# Minibinder substitutions against the BUD32 subunit of EKC/KEOPS

Target, the EKC/KEOPS complex subunit BUD32 from Cordycipitaceae: MAATAKWLHVKEVRGESVDPKDAAKTIWEKKKLVLGAYKGYEAFTGELSLSDRGEWAAGEYKNLDDATFNEAVATMRRVTDSGIYPLFEDGLTQFDPSSMPEGSYFLKSPDATQWDGSDFVAKILLTEAWTNEVLLSKPHPHLGAYLGCVVHDGRIVRLAFPLYVETLYDRIQKLERHGVERMNADEREKCMRTIGEAVTHLHSLGYGHNDISAANIMFDQSDDALLIDVGSSTRLGEKIKKGGVAGGWRGPLFWGQEFNTSSAECDQACLKYIDEWLSGTQE

Starting design, a 63-residue minibinder: MIKLEFTVEFEKKDGKTLELTITIYDDNSISSKIKGDIEIDEDLKEEPEKIIEKVEEKLEELD

Predicted complex (target, then binder):
Amino acid sequence: MAATAKWLHVKEVRGESVDPKDAAKTIWEKKKLVLGAYKGYEAFTGELSLSDRGEWAAGEYKNLDDATFNEAVATMRRVTDSGIYPLFEDGLTQFDPSSMPEGSYFLKSPDATQWDGSDFVAKILLTEAWTNEVLLSKPHPHLGAYLGCVVHDGRIVRLAFPLYVETLYDRIQKLERHGVERMNADEREKCMRTIGEAVTHLHSLGYGHNDISAANIMFDQSDDALLIDVGSSTRLGEKIKKGGVAGGWRGPLFWGQEFNTSSAECDQACLKYIDEWLSGTQE
Amino acid sequence: MIKLEFTVEFEKKDGKTLELTITIYDDNSISSKIKGDIEIDEDLKEEPEKIIEKVEEKLEELD
Repeated sequence: MAATAKWLHVKEVRGESVDPKDAAKTIWEKKKLVLGAYKGYEAFTGELSLSDRGEWAAGEYKNLDDATFNEAVATMRRVTDSGIYPLFEDGLTQFDPSSMPEGSYFLKSPDATQWDGSDFVAKILLTEAWTNEVLLSKPHPHLGAYLGCVVHDGRIVRLAFPLYVETLYDRIQKLERHGVERMNADEREKCMRTIGEAVTHLHSLGYGHNDISAANIMFDQSDDALLIDVGSSTRLGEKIKKGGVAGGWRGPLFWGQEFNTSSAECDQACLKYIDEWLSGTQE
Repeated sequence: MIKLEFTVEFEKKDGKTLELTITIYDDNSISSKIKGDIEIDEDLKEEPEKIIEKVEEKLEELD
């Protein structure tokens, strides 16, 4: 992404309301739009009620011209650099985007819409960077690779990863849309076995993943499965800061088991639910 | 290639959230990702599917 590019992320938020026909039932009404806006590494956030939304709809708007961008951010707050981008620390691996062809890597940005005036967003990004450094020093063929952090003015602004093909979730959705009910059994076995090896490796390093899901399993160009996104990872035995829910969105169990402590049991429960989902036993 | 990506967040009164992200590709296939906190009632379980179906209907109209 170019340093001067302007883009806007618009998230639609729905809130709880009471069904006018049945006071015991909840309905979900549109309430507001939450906005994140970026000019290179300058970040902004704001909210609009749906009565004040103007022409914006939920979505991602890239390469905005100056007039459109300036109008969008006129009512937003500027996110402080210290609130979103932690200081670079010695020992972290740096990634230079010019060192690789455009389109061969993915740059993960912190989420400006989660900024609360504190340095919480920056702290989460720094923790993820250090977790990725541990994994970089002790790689595994089925654990997603890490290219390093992008540094601008002494701060970490992005985390860089190789660009992979698709998630397990994407693959299954495509199969279903083309009339195929489930993944081939041999492919399922290989996927679950190789991801299980990556999880065992992660646990041997003293970390729980805490966010294993079909969306966090990807395939590379060789069709090998990889466990990605250690943004919820913490040391085994420590409190989970983010994540910790075992289940899938397809079925009665998708929110059925919460874990508050980083543990092998959390990750094993997630793997079990994915395997059952792939086999059709938890439809 | 991704044509469009958008996010809908469901916010409970206690501040816990469920986030639905829908990605539409150049061939008009879609994928979706759900991420969130915990313990949503039965009424919320169906809401992501309703949105996905609506997106699918709109895409079929464009074909």

The site included a target strand running through K11, E12 and R14, the nearby W28, and a second surface around W249 and W255. In the starting design, the binder's first strand formed backbone hydrogen bonds with target E12 and R14, while its loops and second helix reached the two tryptophans of the second surface. All structures and binding effects described here were computed, and none was measured.

## 1. Y25F + S32P + K33F + E39P

The first variant combined Y25F in the binder's second strand with the loop substitutions S32P + K33F + E39P, and it ranked far higher than the starting design. Binder S32 had only grazed target Y169, Q173 and W249, whereas P32 packed against Y169. Position 33 traded packing on target A215 for a backbone hydrogen bond to Q173. Binder E39 had brushed target W255, while P39 rested on Y61. F25 had no lasting contact, giving up the tyrosine's faint one with target D170.

The pose shifted, bringing binder L4, E5 and F6 against target L8 and V10, while binder E49 left W249. Proline stiffens loops and sits well against aromatic rings, which may have contributed, but no single substitution could be credited. All four were carried forward in the running best.

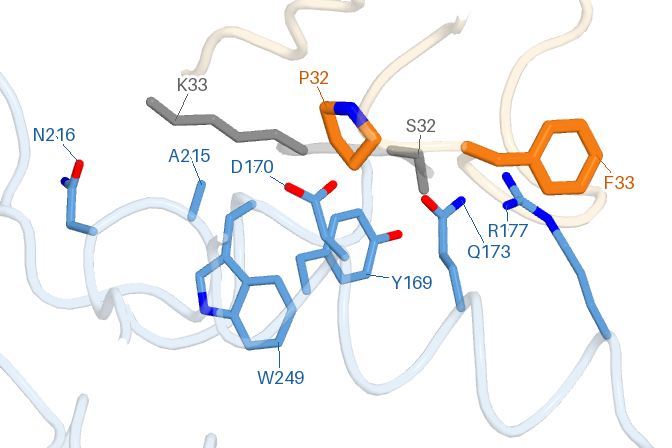
S32P and K33F near target Y169, Q173, A215 and W249, with old side chains in gray, new ones in orange and target residues in blue. Dashes in these pictures mark polar contacts in a single prediction; only those that persist from model to model count as bonds in the text.

## 2. T7I

T7I, in the binder's first strand, was predicted to strengthen binding. Like threonine, isoleucine packed on target H9 and K11 and made backbone hydrogen bonds with V10 and E12. The threonine's hydrogen bond to H9 disappeared, but binder E5 formed one instead. Binder L4 also gained packing on target V10, and binder P39 a backbone hydrogen bond to R14.

Isoleucine keeps the β-branching that suits a strand and probably offered more nonpolar surface to the histidine ring and the lysine's carbon chain. This variant became the running best.

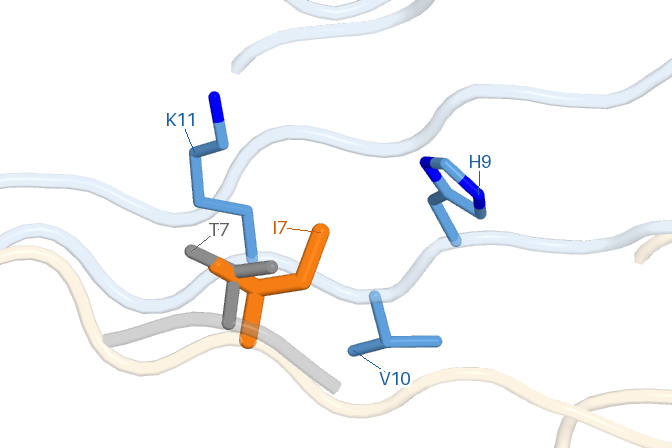
T7I beside target H9, V10 and K11.

## 3. F6R

Changing the neighboring strand residue with F6R made the design rank far worse. Both side chains packed on target V10, but binder L4 lost its contact with that valine, and binder P39 and D41 lost theirs with target R14 and N63. New contacts from the binder's second helix to target D66 and F69 did not compensate. A flexible, charged side chain was probably a poor substitute for a nonpolar ring beside a valine, and F6 was kept.

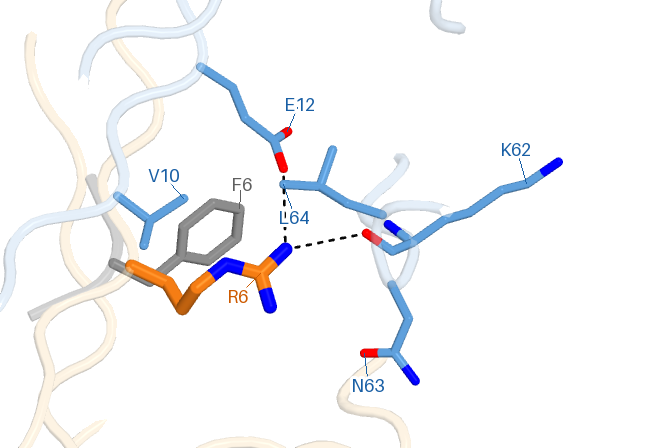
F6R with target V10, E12, K62, N63 and L64.

## 4. S29D

S29D, in the binder's third strand, was predicted to bind much more weakly. Neither serine nor aspartate touched the target consistently, so direct contacts did not explain the drop. Elsewhere, binder L4, D41 and E42 lost contacts with target V10, Y61 and N63, respectively. Aspartate is a poor strand former and may have disturbed the binder's own fold. The running best retained S29.

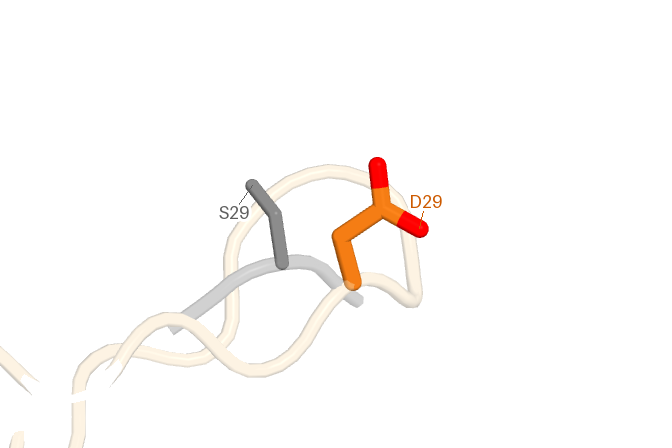
S29D, with no target residue close enough to be drawn.

## 5. L4G

With L4G, near the beginning of the binder's first strand, the design ranked lower. Leucine had packed on target L8 and V10, whereas glycine made no stable contact. The pose shifted, and binder E5 lost its hydrogen bond to target H9, although binder P32 and F33 gained contacts with target Y169. Glycine removed a hydrophobic side chain and added backbone flexibility, either of which could have loosened this end of the strand. Leucine stayed.

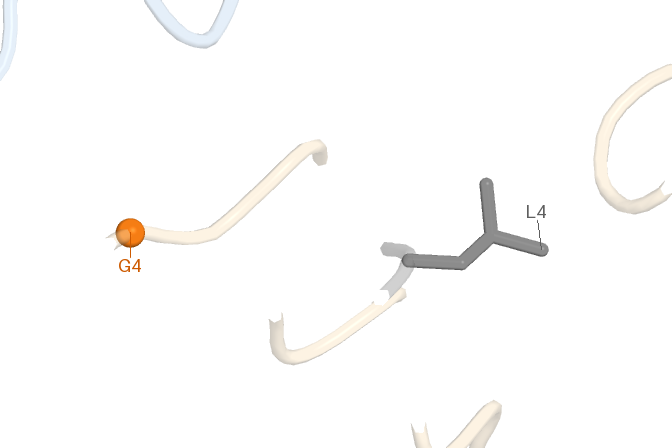
L4G, with the old binder laid onto the new pose and no target residue near enough to show.

## 6. I34H

The loop substitution I34H was expected to hurt binding. In the running best, I34 had no persistent target contact, and histidine only skimmed target Q173. Nearby, binder I38 lost its packing on target P252 and binder P39 its hydrogen bond to R14. The isoleucine may have supported the loop from within the binder, a role that a more polar ring would fill less well. The substitution was dropped.

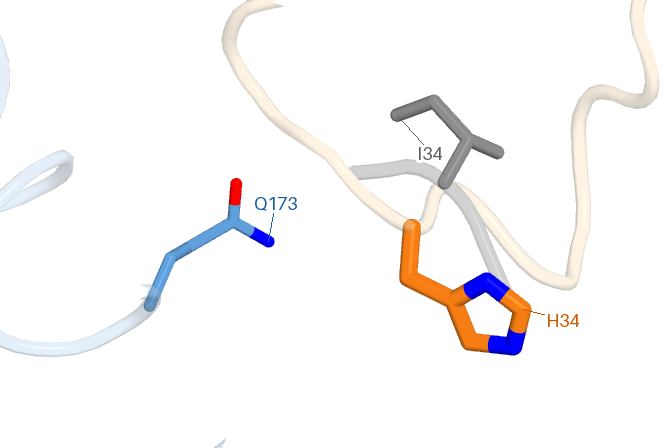
I34H next to target Q173.

## 7. I51L

I51L exchanged one isomer for another in the binder's second helix and ranked far lower. Isoleucine had packed on both target V10 and F69, while leucine reached only F69. Binder L4 also came off V10, and binder E5 stopped packing on target H9. Because the two side chains have the same size and similar hydrophobicity, the likely cause was shape: isoleucine seemed to bridge the target's strand and helix better. I51 remained in place.

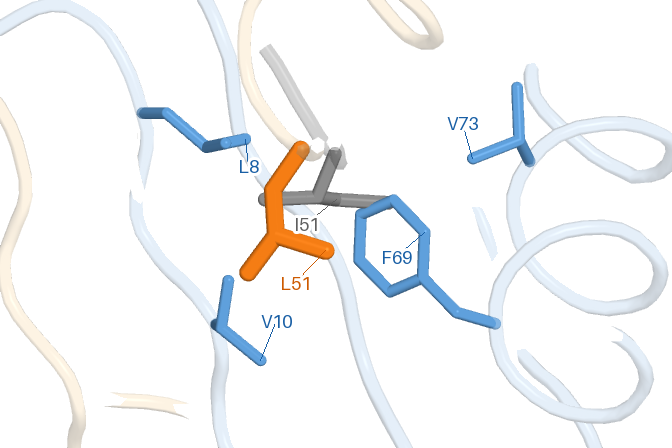
I51L among target L8, V10, F69 and V73.

## 8. V8E

In the binder's first strand, V8E was predicted to weaken binding greatly. Valine had packed against target R14. Glutamate formed a salt bridge with that arginine, but it also lay against target E12, which has the same charge. Binder P39 lost its hydrogen bond to R14, and binder L4 and P32 lost packing on target V10 and Y169. Repulsion and the loss of a strand-favoring valine plausibly outweighed the salt bridge, so V8 was retained.

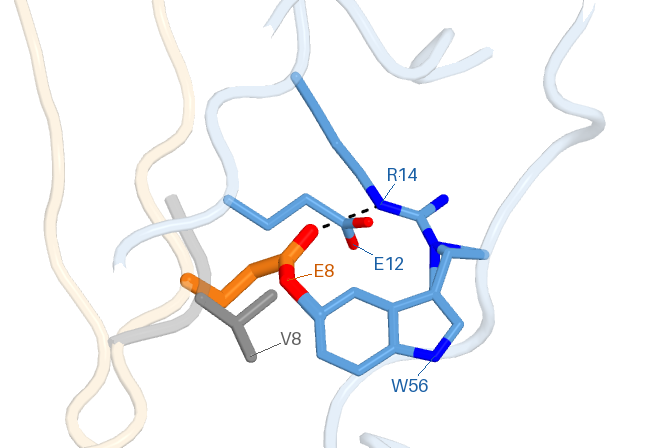
V8E with target E12, R14 and W56.

## 9. L18I

L18I, in the binder's second strand, left the ranking essentially unchanged. Leucine had packed on target G248 and W255, and isoleucine extended this to V245, G251 and P252. Meanwhile, binder D41, D43 and I51 lost packing on target Y61, N63 and V10, respectively. This largely nonpolar patch appeared to accept either isomer, and broader local contact brought no overall gain. The running best kept L18.

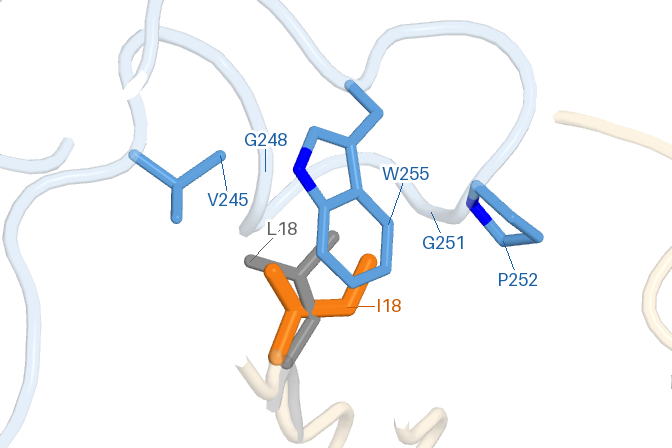
L18I against target V245, G248, G251, P252 and W255.

## 10. P39I

Replacing a binder loop proline through P39I ranked much worse. Proline had packed on target W56 and Y61 and made a backbone hydrogen bond to R14, while isoleucine held no regular contact. The pose shifted, and binder K16 and P32 lost contacts with target G243 and Y169. Hydrophobicity alone was apparently not enough, and the proline ring probably set the loop's shape against the aromatic pair. P39 was kept.

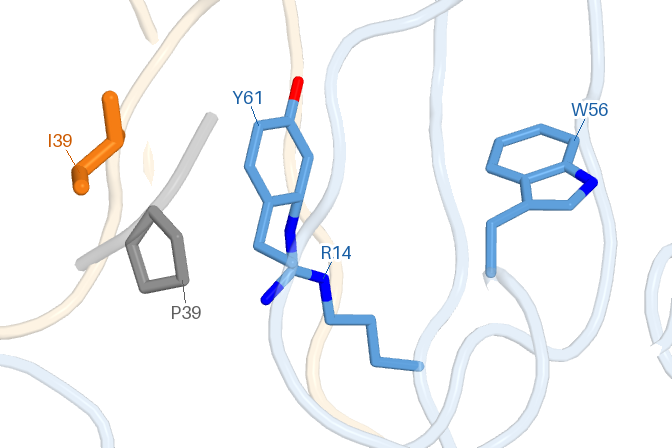
P39I near target R14, W56 and Y61.

## 11. I2S + E5L + E9D + E60H

The combination I2S + E5L + E9D + E60H was predicted to bind far more weakly. Binder E5, in the first strand, had paired its backbone with target L8 and V10 and hydrogen-bonded to H9. L5 instead packed on target E60, in a different pose. Further along that strand, binder D9 preserved the glutamate's contacts, including the salt bridge to target K11.

Binder S2 in the opening loop and H60 in the second helix lost marginal contacts with target K6 and K39. The broken strand pairing was a plausible cause, but it could not be assigned to one substitution. None was carried forward.

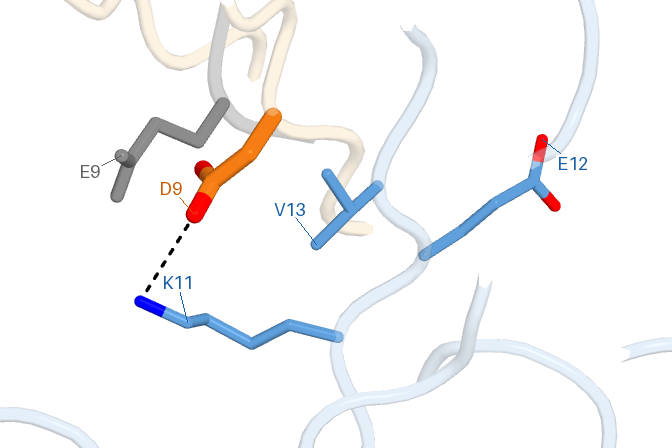
E9D beside target K11, E12 and V13.

## 12. L62E

L62E, at the end of the binder's second helix, was expected to hurt binding considerably. Leucine had packed on target F44. In a shifted pose, glutamate only brushed the target loop from R250 to L253. Binder I2 found new contacts, but binder F10 and K12 lost packing on target P252 and E16. A carboxylate is poorly suited to covering a phenylalanine, which may have freed the helix end. The leucine was retained.

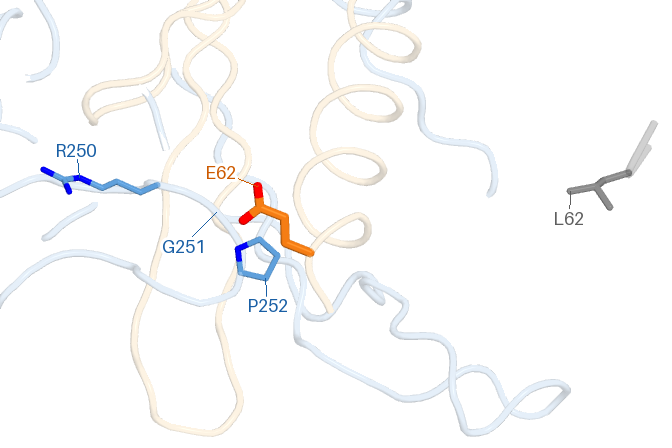
L62E with target R250, G251 and P252, the old binder laid onto the new pose.

## 13. F6Y + E11W + I38E + I52Q

Together, F6Y + E11W + I38E + I52Q ranked far lower than the running best. In the binder's first strand, Y6 still packed on target V10 and added a hydrogen bond to E12. Binder W11 kept the backbone pairing with target R14 and E16 but exchanged a salt bridge to K31 for packing on V13 and K32.

In the binder's loop, E38 lost the isoleucine's contact with target P252. In its second helix, Q52 replaced packing on target L8 with a hydrogen bond to the backbone of A5. The new contacts may not have repaid the lost nonpolar packing and salt bridge, though the individual effects were unresolved. The variant was set aside.

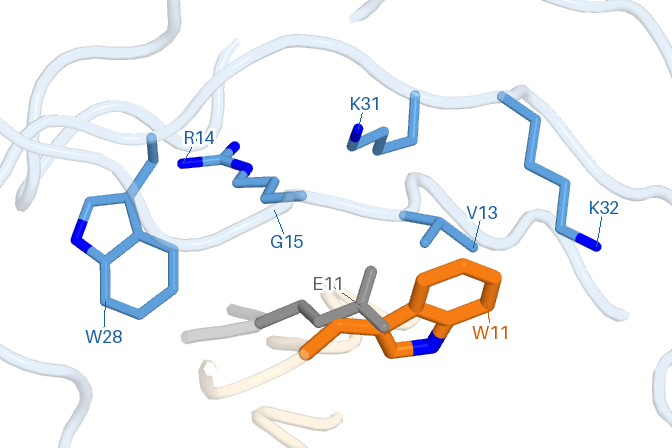
E11W with target V13, R14, W28, K31 and K32.

## 14. E5Q + K12A + K54R + V55L

E5Q + K12A in the binder's first strand, joined with K54R + V55L in its second helix, ranked far worse. Binder E5 had hydrogen-bonded to target H9, and binder K12 had packed on E16 and W255 and formed a salt bridge with E258. Binder K54 had contacted target F69 and N70, and binder V55 had packed on L8 and M76.

The variant could not be placed reliably on the target, so its new contacts were unknown. Removing charges and enlarging helix side chains could each have mattered. None of these substitutions was adopted.

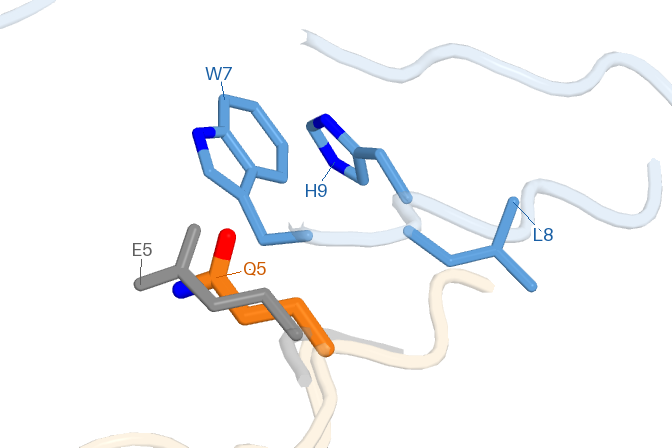
E5Q near target W7, L8 and H9.

## Final design

The overall best was variant 2, carrying T7I + Y25F + S32P + K33F + E39P. It ranked far higher than the starting design, and its interface was predicted with confidence.

Final sequence: MIKLEFIVEFEKKDGKTLELTITIFDDNSISPFIKGDIPIDEDLKEEPEKIIEKVEEKLEELD

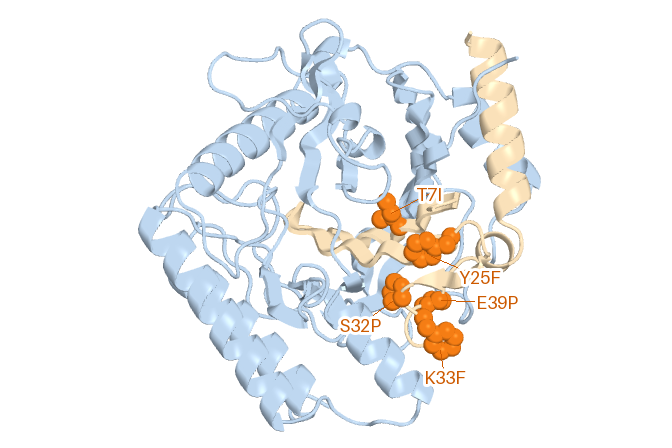
The whole final complex, with the target in pale blue, the binder in pale orange and side chains that differ from the start as orange spheres.

## What the predictions favored

The predictions favored a binder strand, spanning positions 5 to 11, paired with the target backbone from L8 to E16. Along this strand they preferred nonpolar side chains: leucine at 4, phenylalanine at 6, isoleucine at 7 and valine at 8. Binder E9, E11 and K12 added salt bridges to target K11, K31 and E258, although their separate contributions were not tested.

Beyond the strand, they favored binder I51 between target V10 and F69, binder L62 on target F44, and binder P39 against target W56 and Y61. Position 18 accepted leucine or isoleucine. Binder P32 packed on target Y169 but was only introduced as part of a group.

They disfavored glycine at 4, arginine at 6, glutamate at 8 or 62, isoleucine at 39 and even leucine at 51. Aspartate at 29 and histidine at 34 also ranked lower, so a position without lasting target contacts was not necessarily free to change.